Side-chain changes in an antibody Fv designed against a Bacteroidota DNA-binding protein

The site on this DNA-binding protein from Bacteroidota posed a problem of mixed chemistry. Its largely helical surface placed charged and polar side chains beside greasy ones, so a binder had to cover nonpolar patches without stranding polar groups away from water. All structures and outcomes described here were computed, and none was measured at the bench.

Target sequence: MNENITKDDLRQFRMTLLNDIIELLKDNATDKKQKIEALDWLRSRAIRRMMDISPATLQNLRVAGKIRYKKVLGSYYYKYADIQKLFQD

Starting Fv: VH: QVQLQQSGAEVKKPGESLKISCKGSGYTLTYYSFGWVRQMPGKGLEWMGIIYPNLDLTRYSPSFQGQVTISADKSISTAYMQWSSLKASDTAMYYCARQPWGRGPGKKKKDGDKDNIWGQGTMVTVSS VL: DIQMTQSPSTLSASVGDRVTITCRASQSIDSDLAWYQQKPGKAPKLLIYQASNLQSGVPSRFSGSESGTEFTLTISSLQPDDFATYYCQQDYTDPYTFGQGTKLEIK

Structure prediction before any mutation:
């Protein structure tokens, strides 16, 4: 069997692991906020829970090109900085 | 207790144009969306589309794409629906609903609050 | 498009009865389902959001539950004010489809 690991595989693993860790910290709002602000990319579930953005709204933002995104292992991840800009006056 | 104010009932003939409105109370609708719902006489509810005024973003149900135009004027907190040429099959009650589409990262979630506010509806009758 | 199949279409019941209305999604929608009550000539009123959360100001005799793609609205002890038409709506992905409705009538 040929099961070579690429740099992109490691990058994807890191991103999914960091998002999983953030979800496990949900009862510590201060620590969770600091870790989320350090993250480059957030999974849809994290954004929905933290900012009350519905999956439908995220889809609309993605389709309209309003936020940067990437699809990793069947899940959408969004550039956190772009989402933050939506709430800045 | 808070309700969106929709424009009054309309009686029209086929081929005429129409623009109806839905006005929110208050000055700022920064993070709200306006959804439109149709209810044909004796029928159920149909989702037509949604507008995010502060994002310049509008989405339509495939069944209504190209049939209506949804727009907004955020300076007066008002959403619109417009037909260029009405058909008899456009006879229906039209509701708008406003809801928040997101909360900023530094804002706390209020317990029990769900800001889902509906207008009273606009009856549109199209008959020859 | 996600189809929302609601049952029954019409339900006759008496004051004090326990009533259940079901809504089945054609695919997974997580918990992104709302229940609305509508009386003749009135706008829909939100009862339940995210499948099981009771909207503020709604009586506690209303409750919602889910199992897989099946969602249930329950009224534990029917009151005269509860005779209306009930709709489910998925808000998981556009188009945000409604069920066809359940008319709850006095027996």
């Amino acid at each position: 069997m040929n099961e070579n690991i690429t740099k992109d595989d490691l990058r994807q693993f890191r991103m999914t692991l960091l998002n999983d860790i953030i979800e496990l910290l949900k009862d510590n709002a201060t620590d969770k906020k600091q870790k989320i602000e350090a993250l480059d990319w957030l999974r849809s579930r994290a954004i929905r829970r933290m900012m009350d953005i519905s999956p439908a709204t995220l889809q609309n933002l993605r389709v309209a090109g309003k936020i940067r995104y990437k699809k990793v292992l069947g899940s959408y991840y969004y550039k956190y900085a772009d989402i933050q800009k939506l709430f800045q006056d | 207790q808070v309700q969106l104010q929709q424009s009054g009932a309309e009686v029209k003939k086929p081929g005429e144009s129409l623009k109806i409105s839905c006005k929110g109370s208050g000055y700022t609708l920064t993070y709200y969306s306006f959804g439109w719902v149709r209810q044909m006489p004796g029928k159920g509810l149909e989702w037509m589309g949604i507008i995010y005024p502060n994002l310049d973003l509008t989405r339509y149900s495939p069944s209504f794409q190209g049939q209506v135009t949804i727009s907004a004027d955020k300076s007066i907190s008002t959403a619109y629906m417009q037909w260029s040429s009405l058909k008899a099959s456009d006879t229906a009650m039209y509701y708008c609903a406003r809801q928040p589409w997101g909360r900023g990262p530094g804002k706390k979630k209020k317990d029990g609050d769900k800001d889902n506010i509906w207008g009273q509806g606009t009856m549109v009758t199209v008959s020859s | 498009d996600i189809q929302m199949t609601q049952s029954p279409s019409t339900l006759s019941a008496s004051v004090g009865d326990r009533v259940t209305i079901t809504c089945r999604a054609s695919q997974s929608i997580d918990s992104d389902l709302a229940w609305y009550q509508q009386k003749p000539g009135k706008a829909p009123k939100l009862l339940i959001y995210q499948a099981s959360n009771l909207q503020s100001g709604v009586p506690s005799r209303f409750s919602g539950s889910e199992s897989g793609t099946e969602f249930t609205l329950t009224i534990s002890s029917l009151q005269p004010d509860d005779f209306a038409t009930y709709y489910c709506q998925q808000d998981y992905t556009d188009p945000y489809t409604f069920g066809q409705g359940t008319k709850l009538e006095i027996k």

Residues are numbered sequentially along each chain. Binder residues are marked heavy or light, and unmarked residues belong to the target. In the starting model, heavy Y31, W101 and P105 gathered around target F87, while heavy Y52, L57 and R59 met N60. Heavy R103 and K109 paired with D52, and the light chain lay against R48, P55, A56 and Q59. Each mutant was built on the current lead, initially the starting Fv, and compared with it.

The first mutant combined heavy I50→E with heavy W101→L, and its complex was predicted to form less readily. Heavy W101 had lain against T57, L86 and F87, whereas heavy I50 had only grazed N60. The mutant could not be placed reliably, so its contacts were unknown. Leucine may have covered too little of the nonpolar patch, or glutamate may have introduced a poorly solvated charge. Neither change was kept.

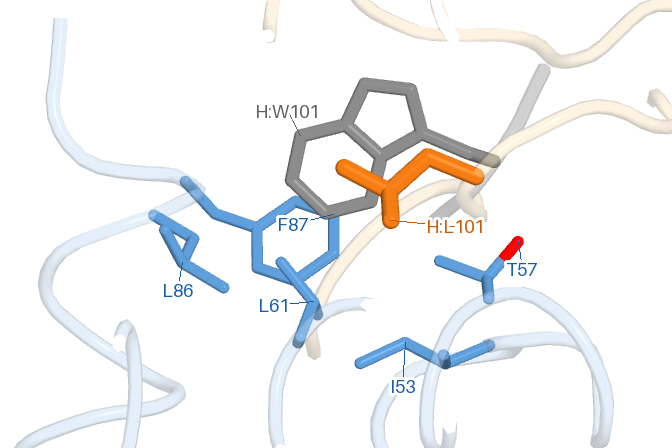
Heavy W101→L near target I53, T57, L61, L86 and F87, with the old side chain in gray, the new one in orange and target residues in blue. These views use one predicted model apiece and draw its polar contacts as dashes; some don't hold up in repeat predictions, and the text doesn't count them.

With heavy Y31→G and light D32→E, predicted binding went up. Heavy Y31 had rested on F87 and hydrogen-bonded to its backbone, but glycine scarcely reached it. Light E32 kept the contact with P55 and lacked the aspartate's salt bridge to R48. Elsewhere, heavy P105 gained a contact with Q84. These mostly subtractive effects did not explain the gain. The mutant became the current lead.

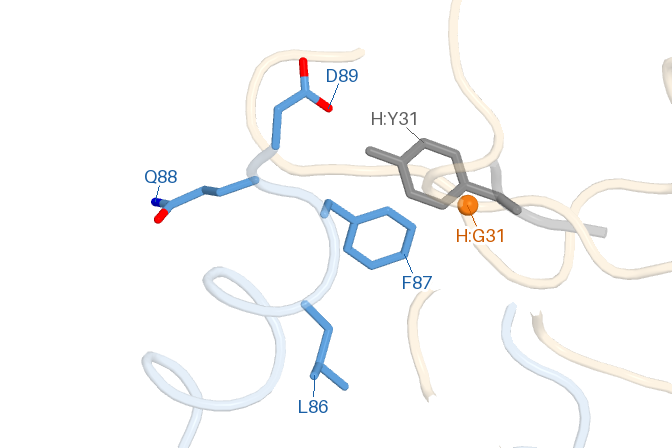
Heavy Y31→G beside target L86, F87, Q88 and D89.

According to the prediction, the mutant bearing light D91→E and light D94→P bound worse than the current lead. Light D91 had been only a marginal neighbor of S54, but light D94 had hydrogen-bonded to N60. No dependable placement emerged. Proline cannot form that side-chain bond and also restricts the backbone, which offered a plausible cause. Both changes were dropped.

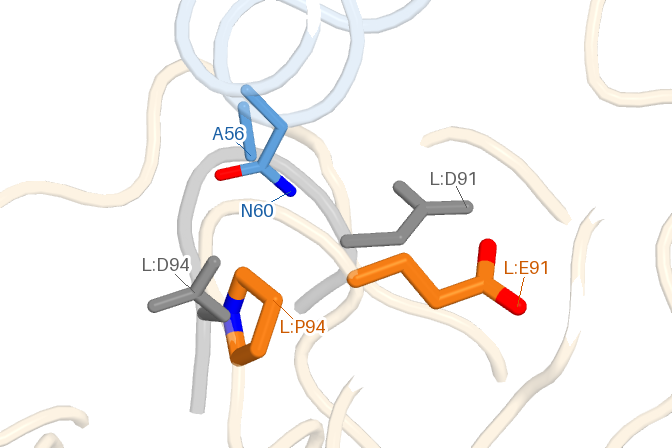
Light D94→P and light D91→E near target A56 and N60.

Relative to the current lead, heavy G31→F and heavy G104→P made the Fv a better binder in the model. Both glycines had lain at the fringe of F87, and both replacements packed against it, although heavy P105 lost its contact with Q84. Enclosing an exposed phenylalanine with nonpolar rings probably helped, and proline may also have stiffened CDR-H3. The two contributions could not be separated, and both changes were carried forward.

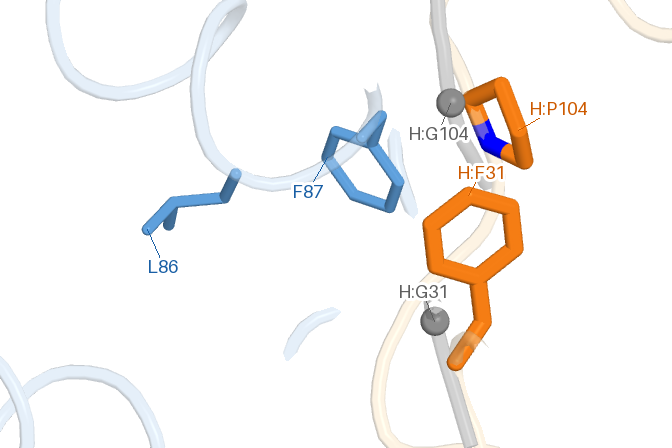
Heavy G31→F and heavy G104→P beside target L86 and F87.

When the lead received heavy L57→Y and light D30→M, the complex was expected to form far less readily. The tyrosine retained the leucine's contact with N60 and also reached A64. Light D30 had brushed R48, and the methionine brushed P55 instead. Neighboring contacts shifted: heavy Y52 packed on N60 rather than T57, heavy L55 moved from L86 to L61, and N60 lost its hydrogen bond with heavy R59 while gaining one with light Y96. This suggested that the larger ring had disturbed the seating of CDR-H2, though removal of the light-chain charge may also have mattered. The lead was unchanged.

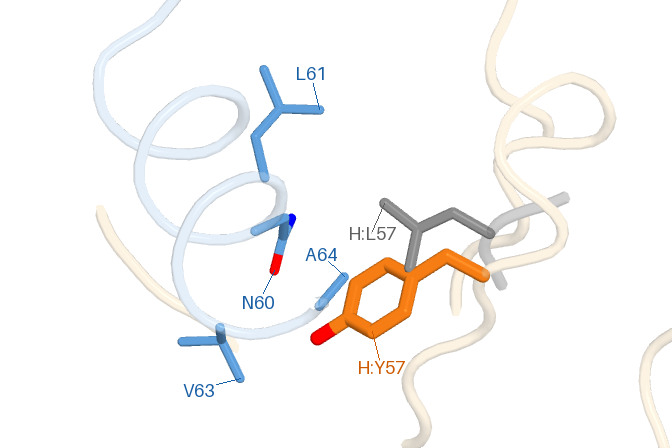
Heavy L57→Y near target N60, L61, V63 and A64.

For heavy F31→R with heavy P100→D, computed binding went down. Arginine still lay against F87, and heavy position 100 had no stable target contact in either form. However, heavy L55 left L86, heavy P105 left F87, and heavy R103 lost its hydrogen bond to the M50 backbone. A charge may have suited the F87 patch poorly, or losing the proline may have loosened CDR-H3. The pair was discarded.

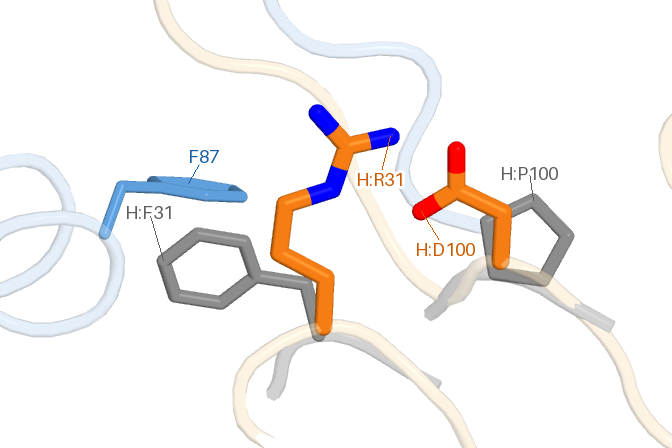
Heavy F31→R and heavy P100→D with target F87, the old binder overlaid on the new pose.

The mutant carrying heavy G106→T and light D91→E was predicted to bind about as well as the current lead. Heavy position 106 remained without a persistent contact, and either acid at light position 91 only skimmed A56. Salt bridges appeared from light D30 to R45 and from light E32 to R48, without a net benefit, and the lead stayed. The apparent tolerance of light E91 pointed to light D94→P as the likelier cause of the earlier loss, although the backgrounds differed.

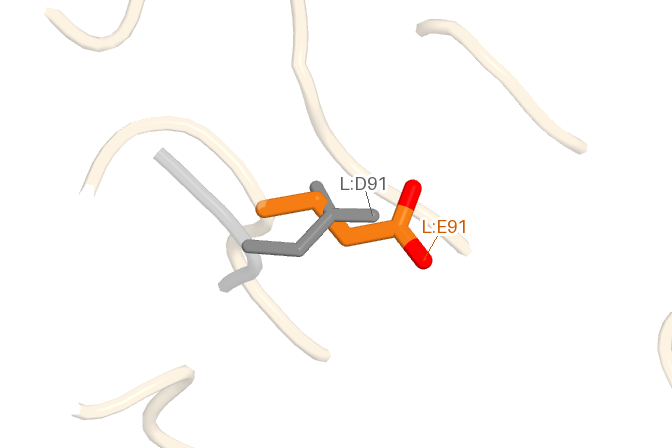
Light D91→E, with no target residue near enough to be shown.

Heavy Y52→H together with heavy L57→Y made the Fv a far poorer binder by prediction. Heavy Y52 had both packed against and hydrogen-bonded to T57, and heavy L57 had rested on N60. The mutant's position on the target was too uncertain for contacts to be assigned. Histidine may have been too short to replace the phenol, and tyrosine at heavy position 57 had now accompanied a large loss twice. Neither was retained.

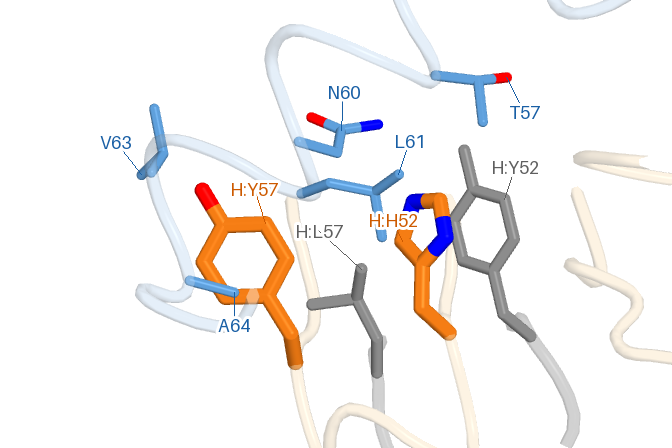
Heavy L57→Y and heavy Y52→H near target T57, N60, L61, V63 and A64.

After heavy N54→F and light E32→G, the modelled complex formed less readily. Heavy N54 had been at the edge of L86, and phenylalanine found no lasting contact. Glycine gave up the glutamate's packing on P55 and only grazed R48. The contact of heavy L55 with L86 and the hydrogen bond from light D94 to N60 also disappeared. The mutant seemed to have surrendered packing without gaining any from its new ring, and it was set aside.

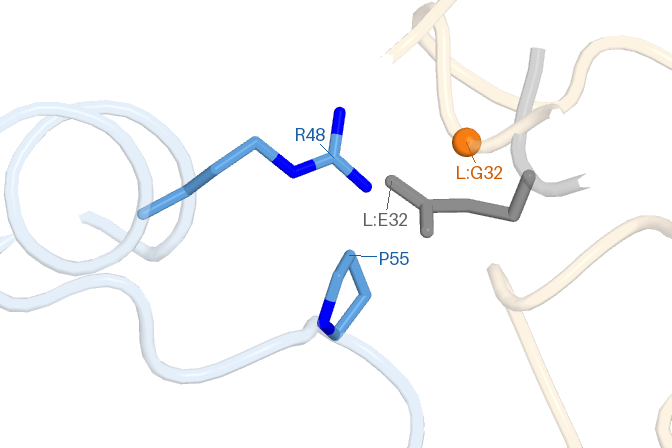
Light E32→G beside target R48 and P55.

With heavy T30→K and light T93→Y, predicted binding stayed roughly level. The lysine formed a salt bridge to D89 where threonine had had no regular partner. The tyrosine traded a hydrogen bond to Q59 for packing against P55 and Q59. An exposed salt bridge often yields little because water competes for both charges, and the light-chain exchange may have been an even one. The current lead was retained.

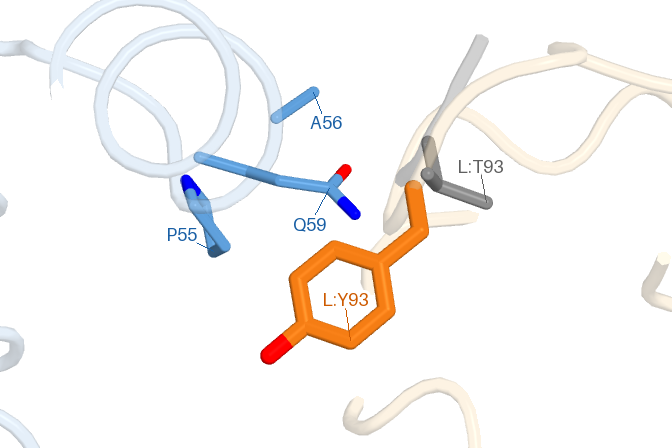
Light T93→Y near target P55, A56 and Q59.

The prediction had the mutant with heavy L55→A and light D94→S binding worse than the current lead. Alanine preserved the backbone hydrogen bond to K66 but no longer reached L86, and serine lost the aspartate's hydrogen bond to N60. New contacts from heavy T30 to F87 and D89, and from the heavy D56 backbone to K66, evidently did not compensate. Both side chains may have been too small for their roles, and neither change was adopted.

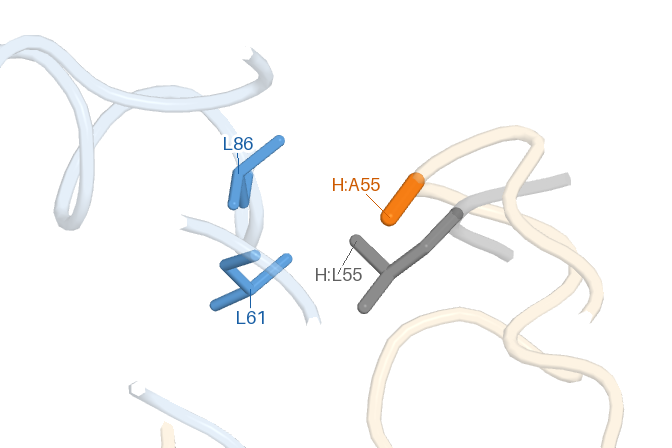
Heavy L55→A near target L61 and L86.

Against the current lead, heavy L57→F and light Y96→W gave a poorer predicted binder. Phenylalanine added A64 to the leucine's contact with N60, while tryptophan lay on A56 as tyrosine had. Heavy Y52 gained packing on N60, but heavy L55 again lost L86. The resemblance to heavy L57→Y suggested that an aromatic ring here displaced its neighbors, although no mutant tested this alone. The lead stood.

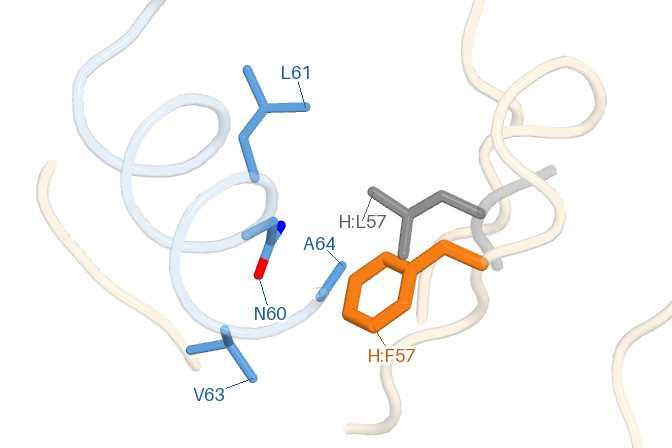
Heavy L57→F near target N60, L61, V63 and A64.

On introduction of heavy P104→A and heavy G106→I, the complex was predicted to form far less readily. Alanine still contacted F87, and isoleucine made a glancing approach to K33 where glycine had had no steady partner. Heavy L55 lost L86, and heavy R103 lost its bond to the M50 backbone. Since threonine had been tolerated at heavy position 106, a strict need for glycine was unlikely. Loss of proline's rigidity or the greasier bulk of isoleucine may have altered the loop. The changes were not kept.

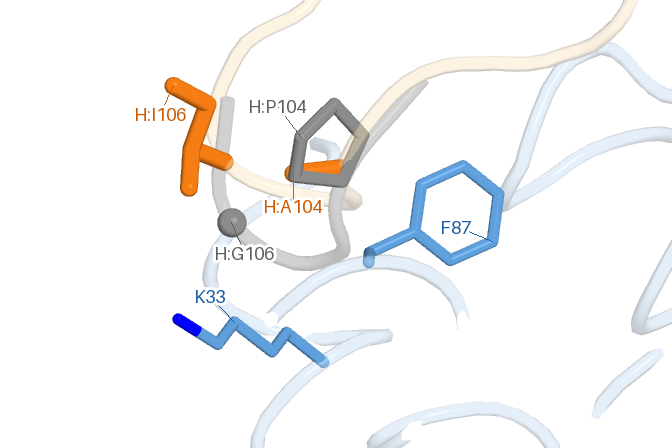
Heavy P104→A and heavy G106→I with target K33 and F87.

For heavy K109→Y with light S31→D, computed binding rose. Tyrosine replaced the lysine's salt bridge to D52 with a hydrogen bond and kept the packing. Heavy R103 also let go of D52, and heavy P105 left F87. In return, heavy W101 packed on I53, light Q50 packed on R48, and light E32 formed a salt bridge with R48. Light position 31 had no stable contact before or after. Both changes reduced the Fv's positive charge, which may have eased its approach to the target's arginines. This mutant became the current lead.

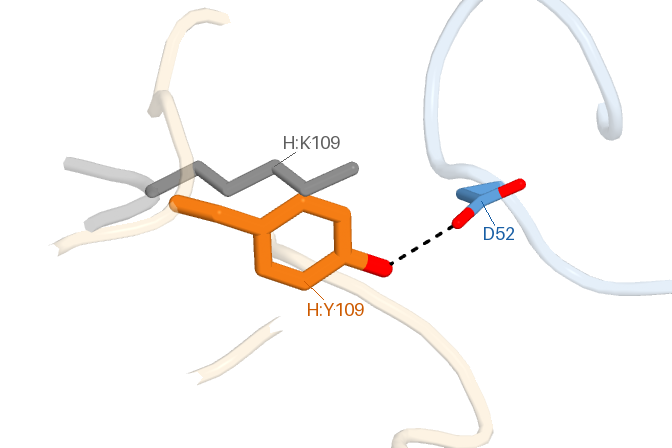
Heavy K109→Y beside target D52.

According to the model, the mutant with heavy Y52→R and heavy G102→Y bound far worse than the current lead. Heavy Y52 had hydrogen-bonded to T57 and N60 and packed on T57, while heavy G102 had sat just within reach of M51, D52, I53 and F87. No trustworthy arrangement was obtained. Arginine probably could not reproduce the phenol's fit, and the glycine's close surroundings may have left no room for a ring. Both changes were rejected.

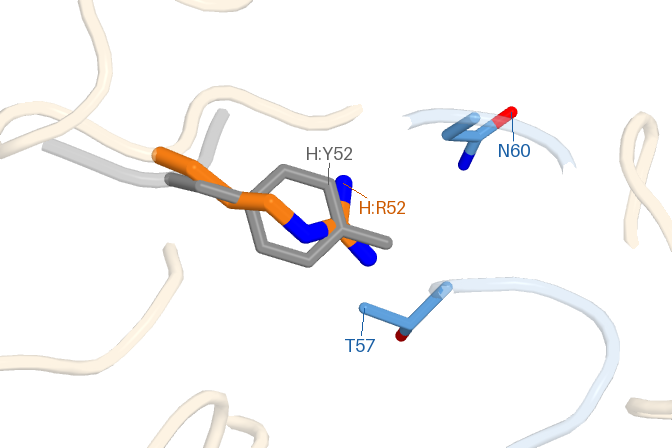
Heavy Y52→R near target T57 and N60, the mutant overlaid on the earlier design's pose.

The best design overall therefore differed from the start by heavy Y31→F, G104→P and K109→Y and light S31→D and D32→E. It was predicted to bind far better than the starting Fv, with moderate confidence in the modelled interface.

Final Fv: VH: QVQLQQSGAEVKKPGESLKISCKGSGYTLTFYSFGWVRQMPGKGLEWMGIIYPNLDLTRYSPSFQGQVTISADKSISTAYMQWSSLKASDTAMYYCARQPWGRPPGKKYKDGDKDNIWGQGTMVTVSS VL: DIQMTQSPSTLSASVGDRVTITCRASQSIDDELAWYQQKPGKAPKLLIYQASNLQSGVPSRFSGSESGTEFTLTISSLQPDDFATYYCQQDYTDPYTFGQGTKLEIK

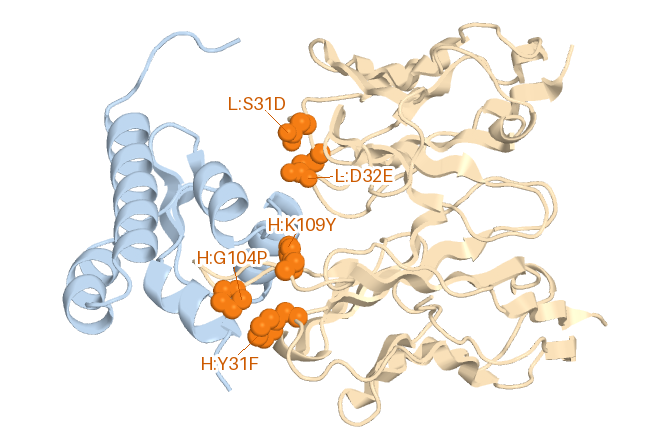
The whole final complex, with the target in pale blue, the binder in pale orange and side chains that differ from the start as orange spheres.

Although every change was tested in a pair, the predictions favored a consistent pattern. The target's nonpolar patch of M51, I53, L86 and F87 was best covered by rings and aliphatic groups: heavy F31, L55, W101, P104 and P105. Every mutant seen to lose the contact between heavy L55 and L86 fared worse. T57 and N60 called for hydrogen-bonding partners, supplied by heavy Y52 and R59 and light Y96, with a leucine alongside at heavy position 57. Heavy R103 held the backbone of M50 and M51, and D52 accepted neutral heavy Y109 without needing a salt bridge. Light E32 served R48 and P55, while light Y92 and T93 met P55, A56 and Q59. The predictions argued against aromatic rings at heavy position 57, replacement of heavy Y52, W101 or light D94, loss of the prolines at heavy positions 100 and 104, and bulk at heavy position 102. Extra salt bridges at the rim brought no predicted gain in the mutants where they were the main difference.